# Nanobody design against sporulation protein YabP

Target, YabP from Clostridia: MPAKEPEPKKIVKDVPHTVVMQNRERMTITGVNDVESFNEEIISVSTSVGYVIVKGTGLHINKLSLDDGELMVEGYIDGLNYTDKIDSHGKTSGFLGKMFK

Starting nanobody, numbered sequentially along the chain: QVQLQESGGGLVQAGGSLTLSCAVSGLTDRILLMGWFRQAPGKEREFVAAILSINGGTYYTDSVKGRFTISRDNAKNTVFLQMNSLKPEDTAVYYCAASGYVDLGRLGYPDLYDYWGQGTQVTVSS

Predicted complex (target, then binder):
């Protein structure tokens, strides 16, 4: 005699990871799991395909939905780098870790 | 889920100051945005101020800039609205609101906010 099972926790589907940059002033990132750290120069983002480090000046979050896995950053964007490593304190190792100040 | 409770409203003379508080309880780890709205008699609810949880960024409607300050005490799960240089046109019911979304282009849209408090009355006399 089956008891009614509790419904499983809703799991956010794996959203495909994309990055769209407009005019070096706006970047839209999908497949976002969490924003690990944020300041006006560096944003560290956990995605379905690893950690993404966004670099620039005057960076701020325009939109963020963790349910949809979407992040939109505005500012003056210098670039984006991927890394598979982040230390136990949420910092990237090596060269990028030195840039977090 | 998330419960919001405002306090600190009351009667104050023009030019005076008042601090509103919003106590936040429940499942707060998914809240990314907190804000204040107000509704004067016979008017629609209008945006006053918002604060982002992730970086503390603050946003204000033009009519309150330089007079109102939104802030947050994360240790107490409390959001504040410091209102200075109050004017009779600031008279309204003030609502605390919270969202699991950040969308800076829609801060003034009540539909962005998933959770609302009961409201606290602010009355500014001349």

All structures and binding effects here are computed estimates that only experiments could confirm.

## Step 1: valine 102 to isoleucine

Computed binding goes up, and this design becomes the reference. The starting nanobody has no reliable pose, whereas Ile102 in CDR3 lies against the target's strand residue Leu64 and hydrogen-bonds to it, backbone to backbone. The extra carbon may help that pairing settle.

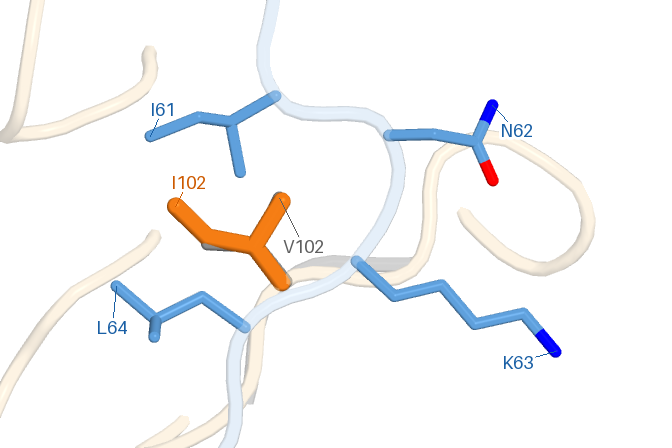
Valine 102 to isoleucine near target Ile61 to Leu64, with the old side chain gray, the new orange and target residues blue. Throughout, dashed lines are the polar contacts of just the one model drawn; the text goes by what most predictions agree on, which may be fewer bonds.

## Step 2: leucine 32 to tyrosine

This replacement sends computed binding down and is dropped. Leu32 in CDR1 rests on target Leu64, but the tyrosine variant cannot be placed confidently. A rigid, polar-tipped ring probably fits this hydrophobic spot less well.

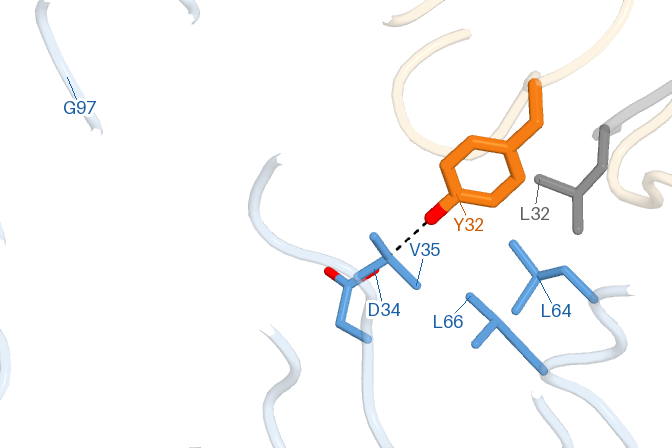
Leucine 32 to tyrosine near target Val35, Leu64 and Leu66.

## Step 3: threonine 28 to valine, methionine 34 to isoleucine, leucine 104 to tyrosine

Computed binding goes down sharply, so the reference stays. In CDR1, Thr28 contacts target Phe100 and Met34 contacts target Met99, while Leu104 in CDR3 packs and pairs backbones with target Asn62. The variant has no dependable pose, and the cause cannot be narrowed to one replacement.

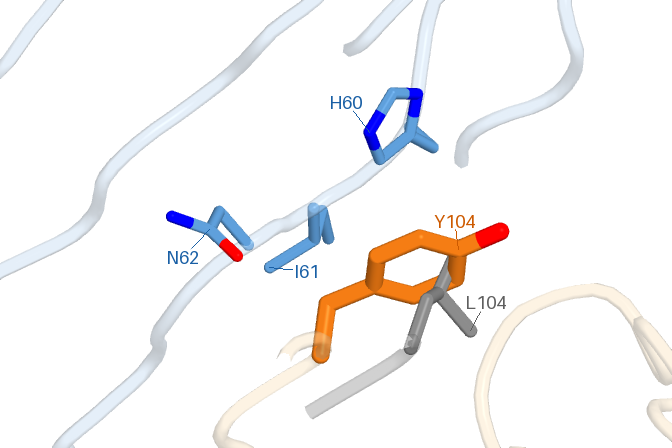
Leucine 104 to tyrosine near target His60, Ile61 and Asn62.

## Step 4: isoleucine 51 to glycine, tyrosine 101 to phenylalanine, aspartate 103 to alanine

Together these take computed binding far down and are discarded. In the reference, Ile51 in CDR2 grazes target Met99, and CDR3's Tyr101 and Asp103 lie against target Ser65 and Lys63. The pose becomes uncertain, perhaps through lost support under CDR2 or lost charge beside the lysine.

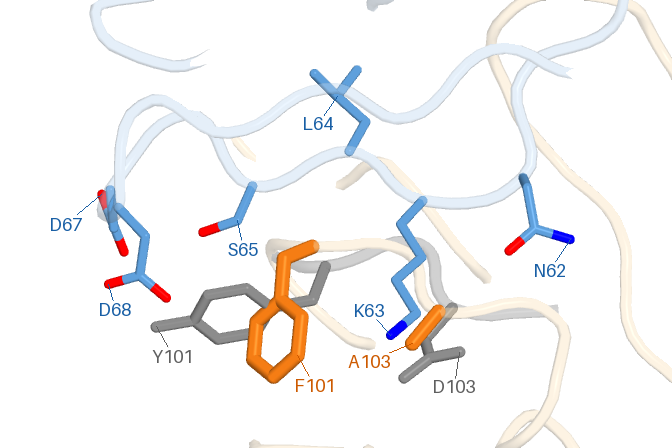
Tyrosine 101 to phenylalanine and aspartate 103 to alanine near target Lys63 and Ser65.

## Step 5: aspartate 103 to tyrosine

Down goes computed binding, by a wide margin, and aspartate is retained. Asp103 sits against target Lys63, and this replacement alone leaves no reliable pose. A small, negative side chain seems to suit the positive lysine better than a bulky, neutral ring.

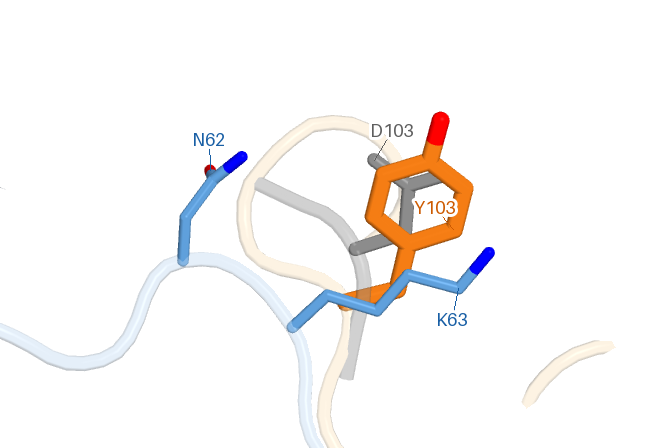
Aspartate 103 to tyrosine near target Asn62 and Lys63.

## Step 6: arginine 30 to lysine, isoleucine 102 to asparagine

Computed binding goes down steeply, and neither is kept. Arg30 in CDR1 forms a salt bridge with target Asp67, and Ile102 lies on target Leu64; the variant has no trustworthy placement. Lysine preserves the charge, so I suspect the polar asparagine beside a leucine, though the effects are not separated.

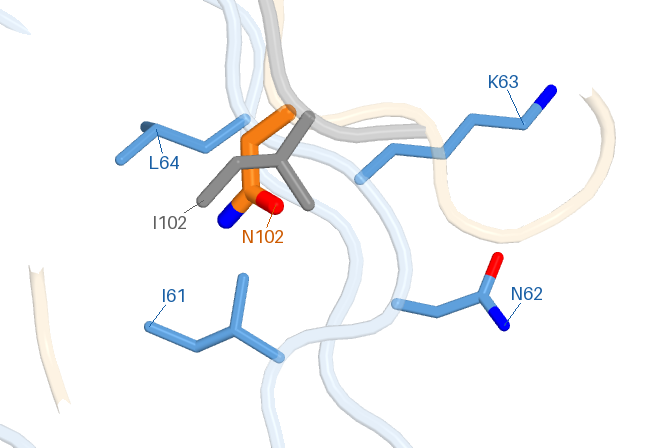
Isoleucine 102 to asparagine near target Ile61 to Leu64.

## Step 7: asparagine 55 to aspartate, tyrosine 101 to glutamate

With this pair, computed binding goes up, giving a new reference. Asp55 in CDR2 only brushes target Phe38, where asparagine packed, and Glu101 trades tyrosine's packing on target Ser65 for light contact with Leu64 and Ser65. The binder's Ile54 and Ile102 also stop packing against target Gly97 and Leu64, respectively. These thinner contacts do not explain the gain.

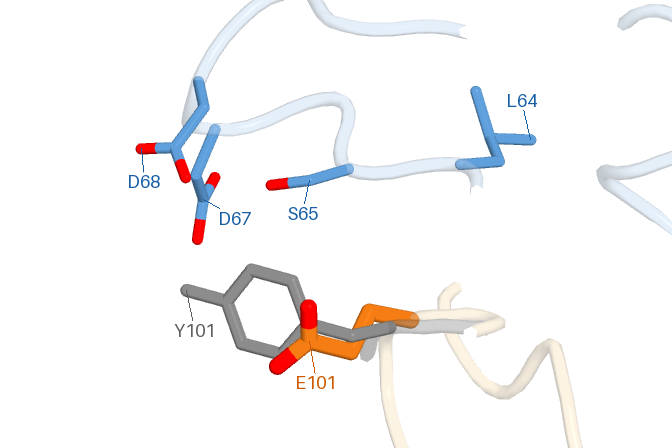
Tyrosine 101 to glutamate near target Leu64, Ser65, Asp67 and Asp68.

## Step 8: leucine 52 to isoleucine, isoleucine 54 to leucine

Computed binding goes up, and both CDR2 replacements carry forward. Position 52 loses its faint contact with target Met99, while position 54 exchanges target Phe38 and Leu96 for Val35, keeping Ile61. Asp55 gains a hydrogen bond to the target's Ile61 backbone, and Ile102 packs against Ile61 and Leu64.

Meanwhile the binder's Arg30 loses its salt bridge, and its Met34 and Arg72 leave target Phe100 and Met99. A closer fit around Ile61 plausibly outweighs those losses.

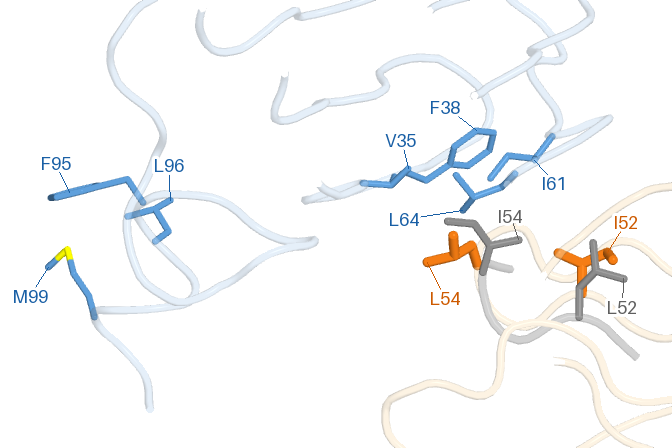
Leucine 52 to isoleucine and isoleucine 54 to leucine near target Val35, Phe38 and Ile61.

## Step 9: leucine 104 to asparagine

Here computed binding goes down, so leucine stays. Asn104 keeps the packing and backbone pairing with target Asn62 and adds a hydrogen bond to it. CDR1 also gains contacts with target Asp67, Met99 and Phe100. However, Asp55 loses its bond to target Ile61 and Ile102 its packing there, again suggesting that Ile61 matters more.

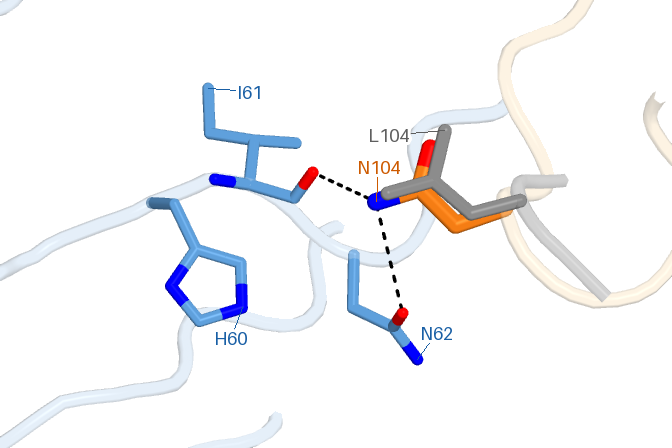
Leucine 104 to asparagine near target His60, Ile61 and Asn62.

## Step 10: serine 99 to alanine, isoleucine 102 to valine

The result is that computed binding goes up, and the reference takes both. CDR3 position 99 has no steady target contact either way, and Val102 keeps isoleucine's packing on target Ile61 and Leu64 and its backbone bond. The pose shifts, but the contacts leave the gain unexplained. Isoleucine's earlier advantage apparently depends on its surroundings.

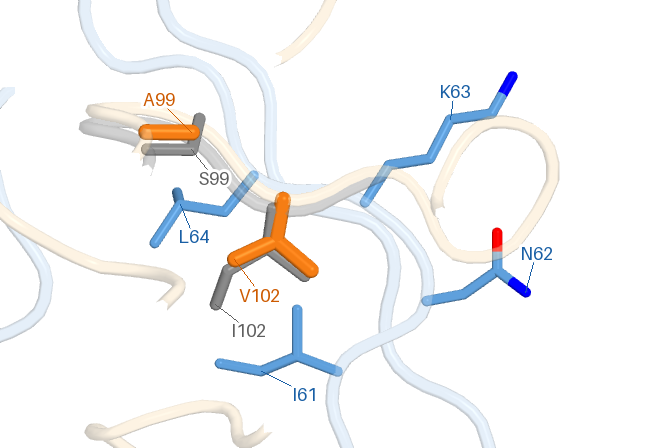
Serine 99 to alanine and isoleucine 102 to valine near target Ile61 to Leu64.

## Step 11: arginine 30, glutamate 101 and leucine 104 to tyrosine

Computed binding goes a long way down, and the set is rejected. In the reference, Arg30 skims target Leu66, Glu101 skims Leu64 and Ser65, and Leu104 pairs with Asn62. The variant has no dependable pose. Tyr104 also features in step 3, which casts suspicion on it without isolating it.

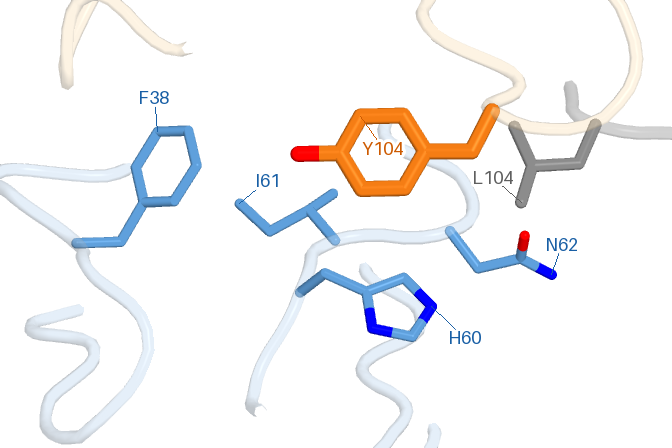
Leucine 104 to tyrosine near target Phe38, His60, Ile61 and Asn62.

## Step 12: isoleucine 52 to leucine, aspartate 55 to glutamate

These take computed binding down markedly, leaving the reference unchanged. Position 52 just reaches target Ile61 in both designs. Glu55 retains aspartate's contacts with target Phe38 and His60 and its bond to the Ile61 backbone, but no longer packs against Ile61. The longer side chain may push the loop away as the pose shifts, though Leu52 could contribute.

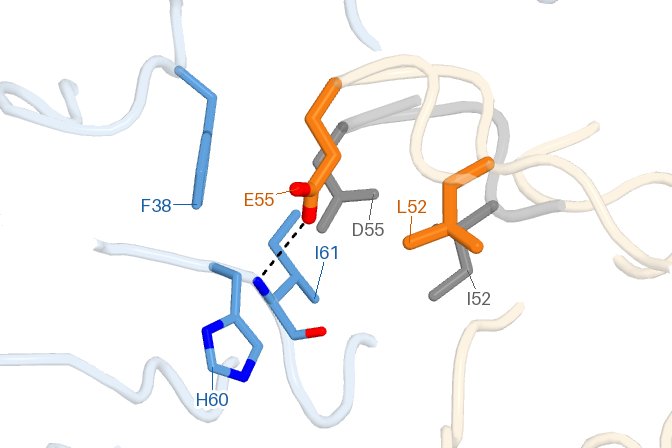
Isoleucine 52 to leucine and aspartate 55 to glutamate near target Phe38, His60 and Ile61.

## Step 13: isoleucine 52 to leucine, leucine 54 to phenylalanine, aspartate 55 to alanine

Computed binding goes down heavily, and none carries forward. In a shifted pose, Leu52 loses steady contact and Phe54 swaps target Val35 for Phe95 while keeping Ile61. Ala55, whose side chain cannot hydrogen-bond, keeps only target Phe38, and Val102 leaves Ile61. A loosened hold on Ile61 is again a plausible explanation.

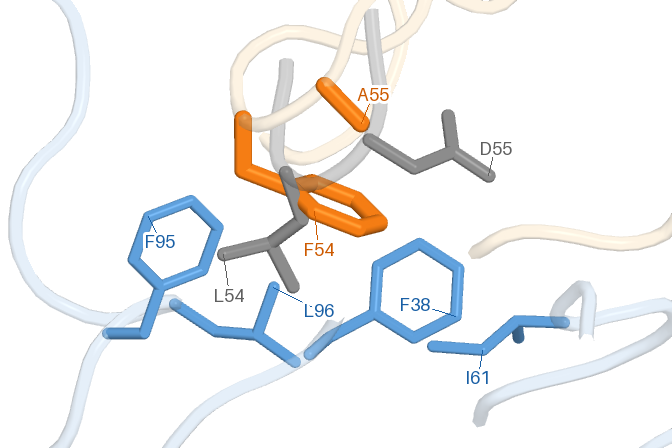
Leucine 54 to phenylalanine and aspartate 55 to alanine near target Phe38, Ile61 and Phe95.

## Step 14: threonine 28 to valine, serine 53 to leucine, glycine 100 to lysine

For this combination, computed binding goes up, making it the reference. None of the old residues contacts the target steadily, nor do Val28 and Lys100. As the pose shifts, Leu53 in CDR2 settles against the target's loop residues Phe95 and Phe100. Covering these rings with a hydrophobic side chain is the likeliest benefit, although it is not tested alone.

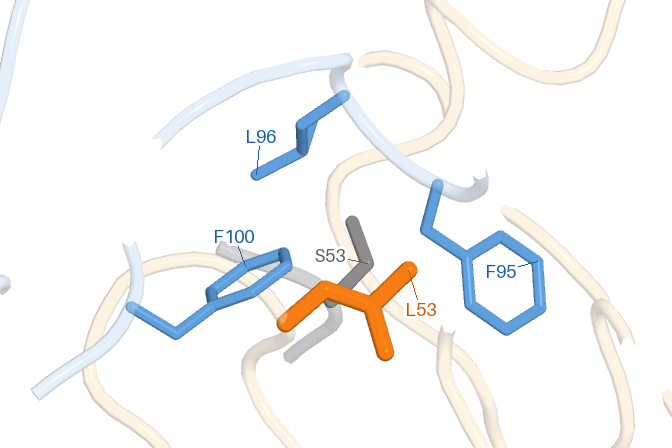
Serine 53 to leucine near target Phe95, Leu96 and Phe100.

## Step 15: aspartate 103 to arginine

Reversing the charge sends computed binding down, so aspartate remains. Arg103 still lies against target Lys63, but now brings positive charges together, and neighboring Val102 stops packing on target Leu64. Repulsion probably disturbs this stretch of CDR3.

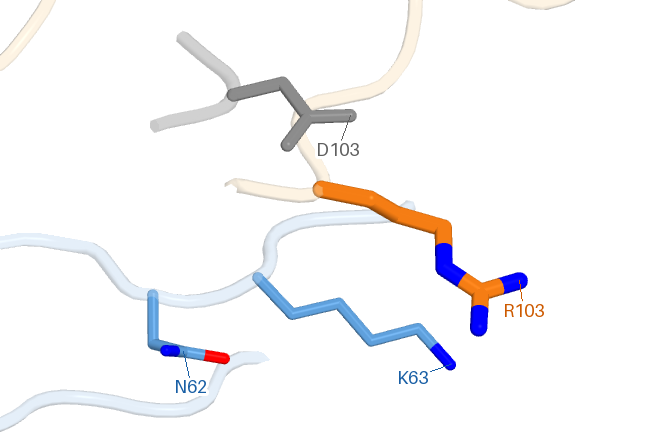
Aspartate 103 to arginine near target Asn62 and Lys63.

## Step 16: aspartate 29 to serine, leucine 104 to valine

Computed binding holds about level, and the reference stands. Ser29 in CDR1 gives up aspartate's slight contact with target Leu96. Despite a shifted pose, Val104 packs and pairs with target Asn62 as leucine does, suggesting that a smaller aliphatic residue is tolerated.

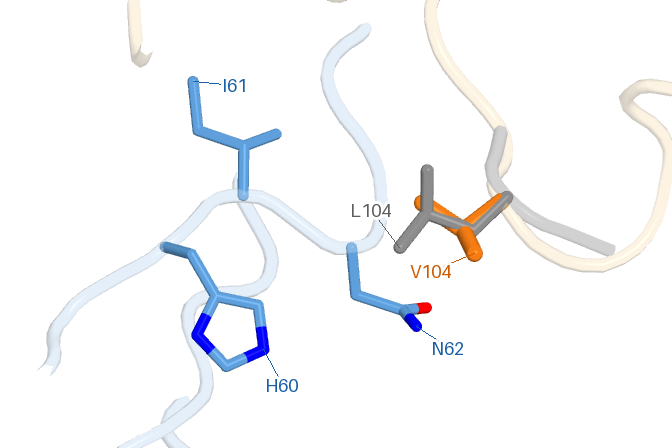
Leucine 104 to valine near target His60, Ile61 and Asn62.

## The resulting design

The best design comes from step 14, with a confidently modelled interface and computed binding far above the start.

Final sequence: QVQLQESGGGLVQAGGSLTLSCAVSGLVDRILLMGWFRQAPGKEREFVAAIILLDGGTYYTDSVKGRFTISRDNAKNTVFLQMNSLKPEDTAVYYCAAAKEVDLGRLGYPDLYDYWGQGTQVTVSS

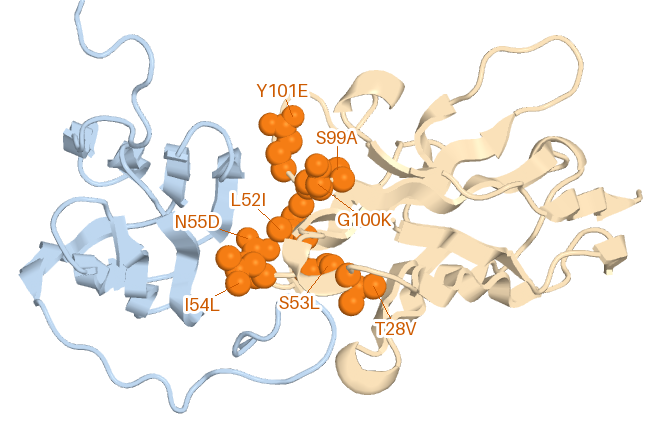
The final complex, with the target pale blue, the binder pale orange and side chains that differ from the start as orange spheres.

## What YabP wants from a binder

The predictions favor a CDR3 laid along the target strand from Ile61 to Ser65, with backbone bonds from binder positions 102 and 104 to Leu64 and Asn62. They favor valine or isoleucine at 102, aspartate at 103 beside target Lys63, and leucine or valine at 104. Glu101, against target Ser65, arrives in a favorable pair and is never tested alone.

In CDR2, the favored pattern is Leu53 against target Phe95 and Phe100, Leu54 against Val35, Phe38 and Ile61, and Asp55 bonded to the Ile61 backbone. The binder's Leu32 covers target Leu64 and Leu96, while its framework residues Asn74 and Val79 meet Phe95.

The predictions argue against tyrosine at 32 or 103, arginine at 103 and asparagine at 104. From combined replacements, they also caution against asparagine at 102, tyrosine at 104, and lengthening or truncating Asp55. Above all, they favor preserving the fit around target Ile61, even over an added hydrogen bond or salt bridge elsewhere.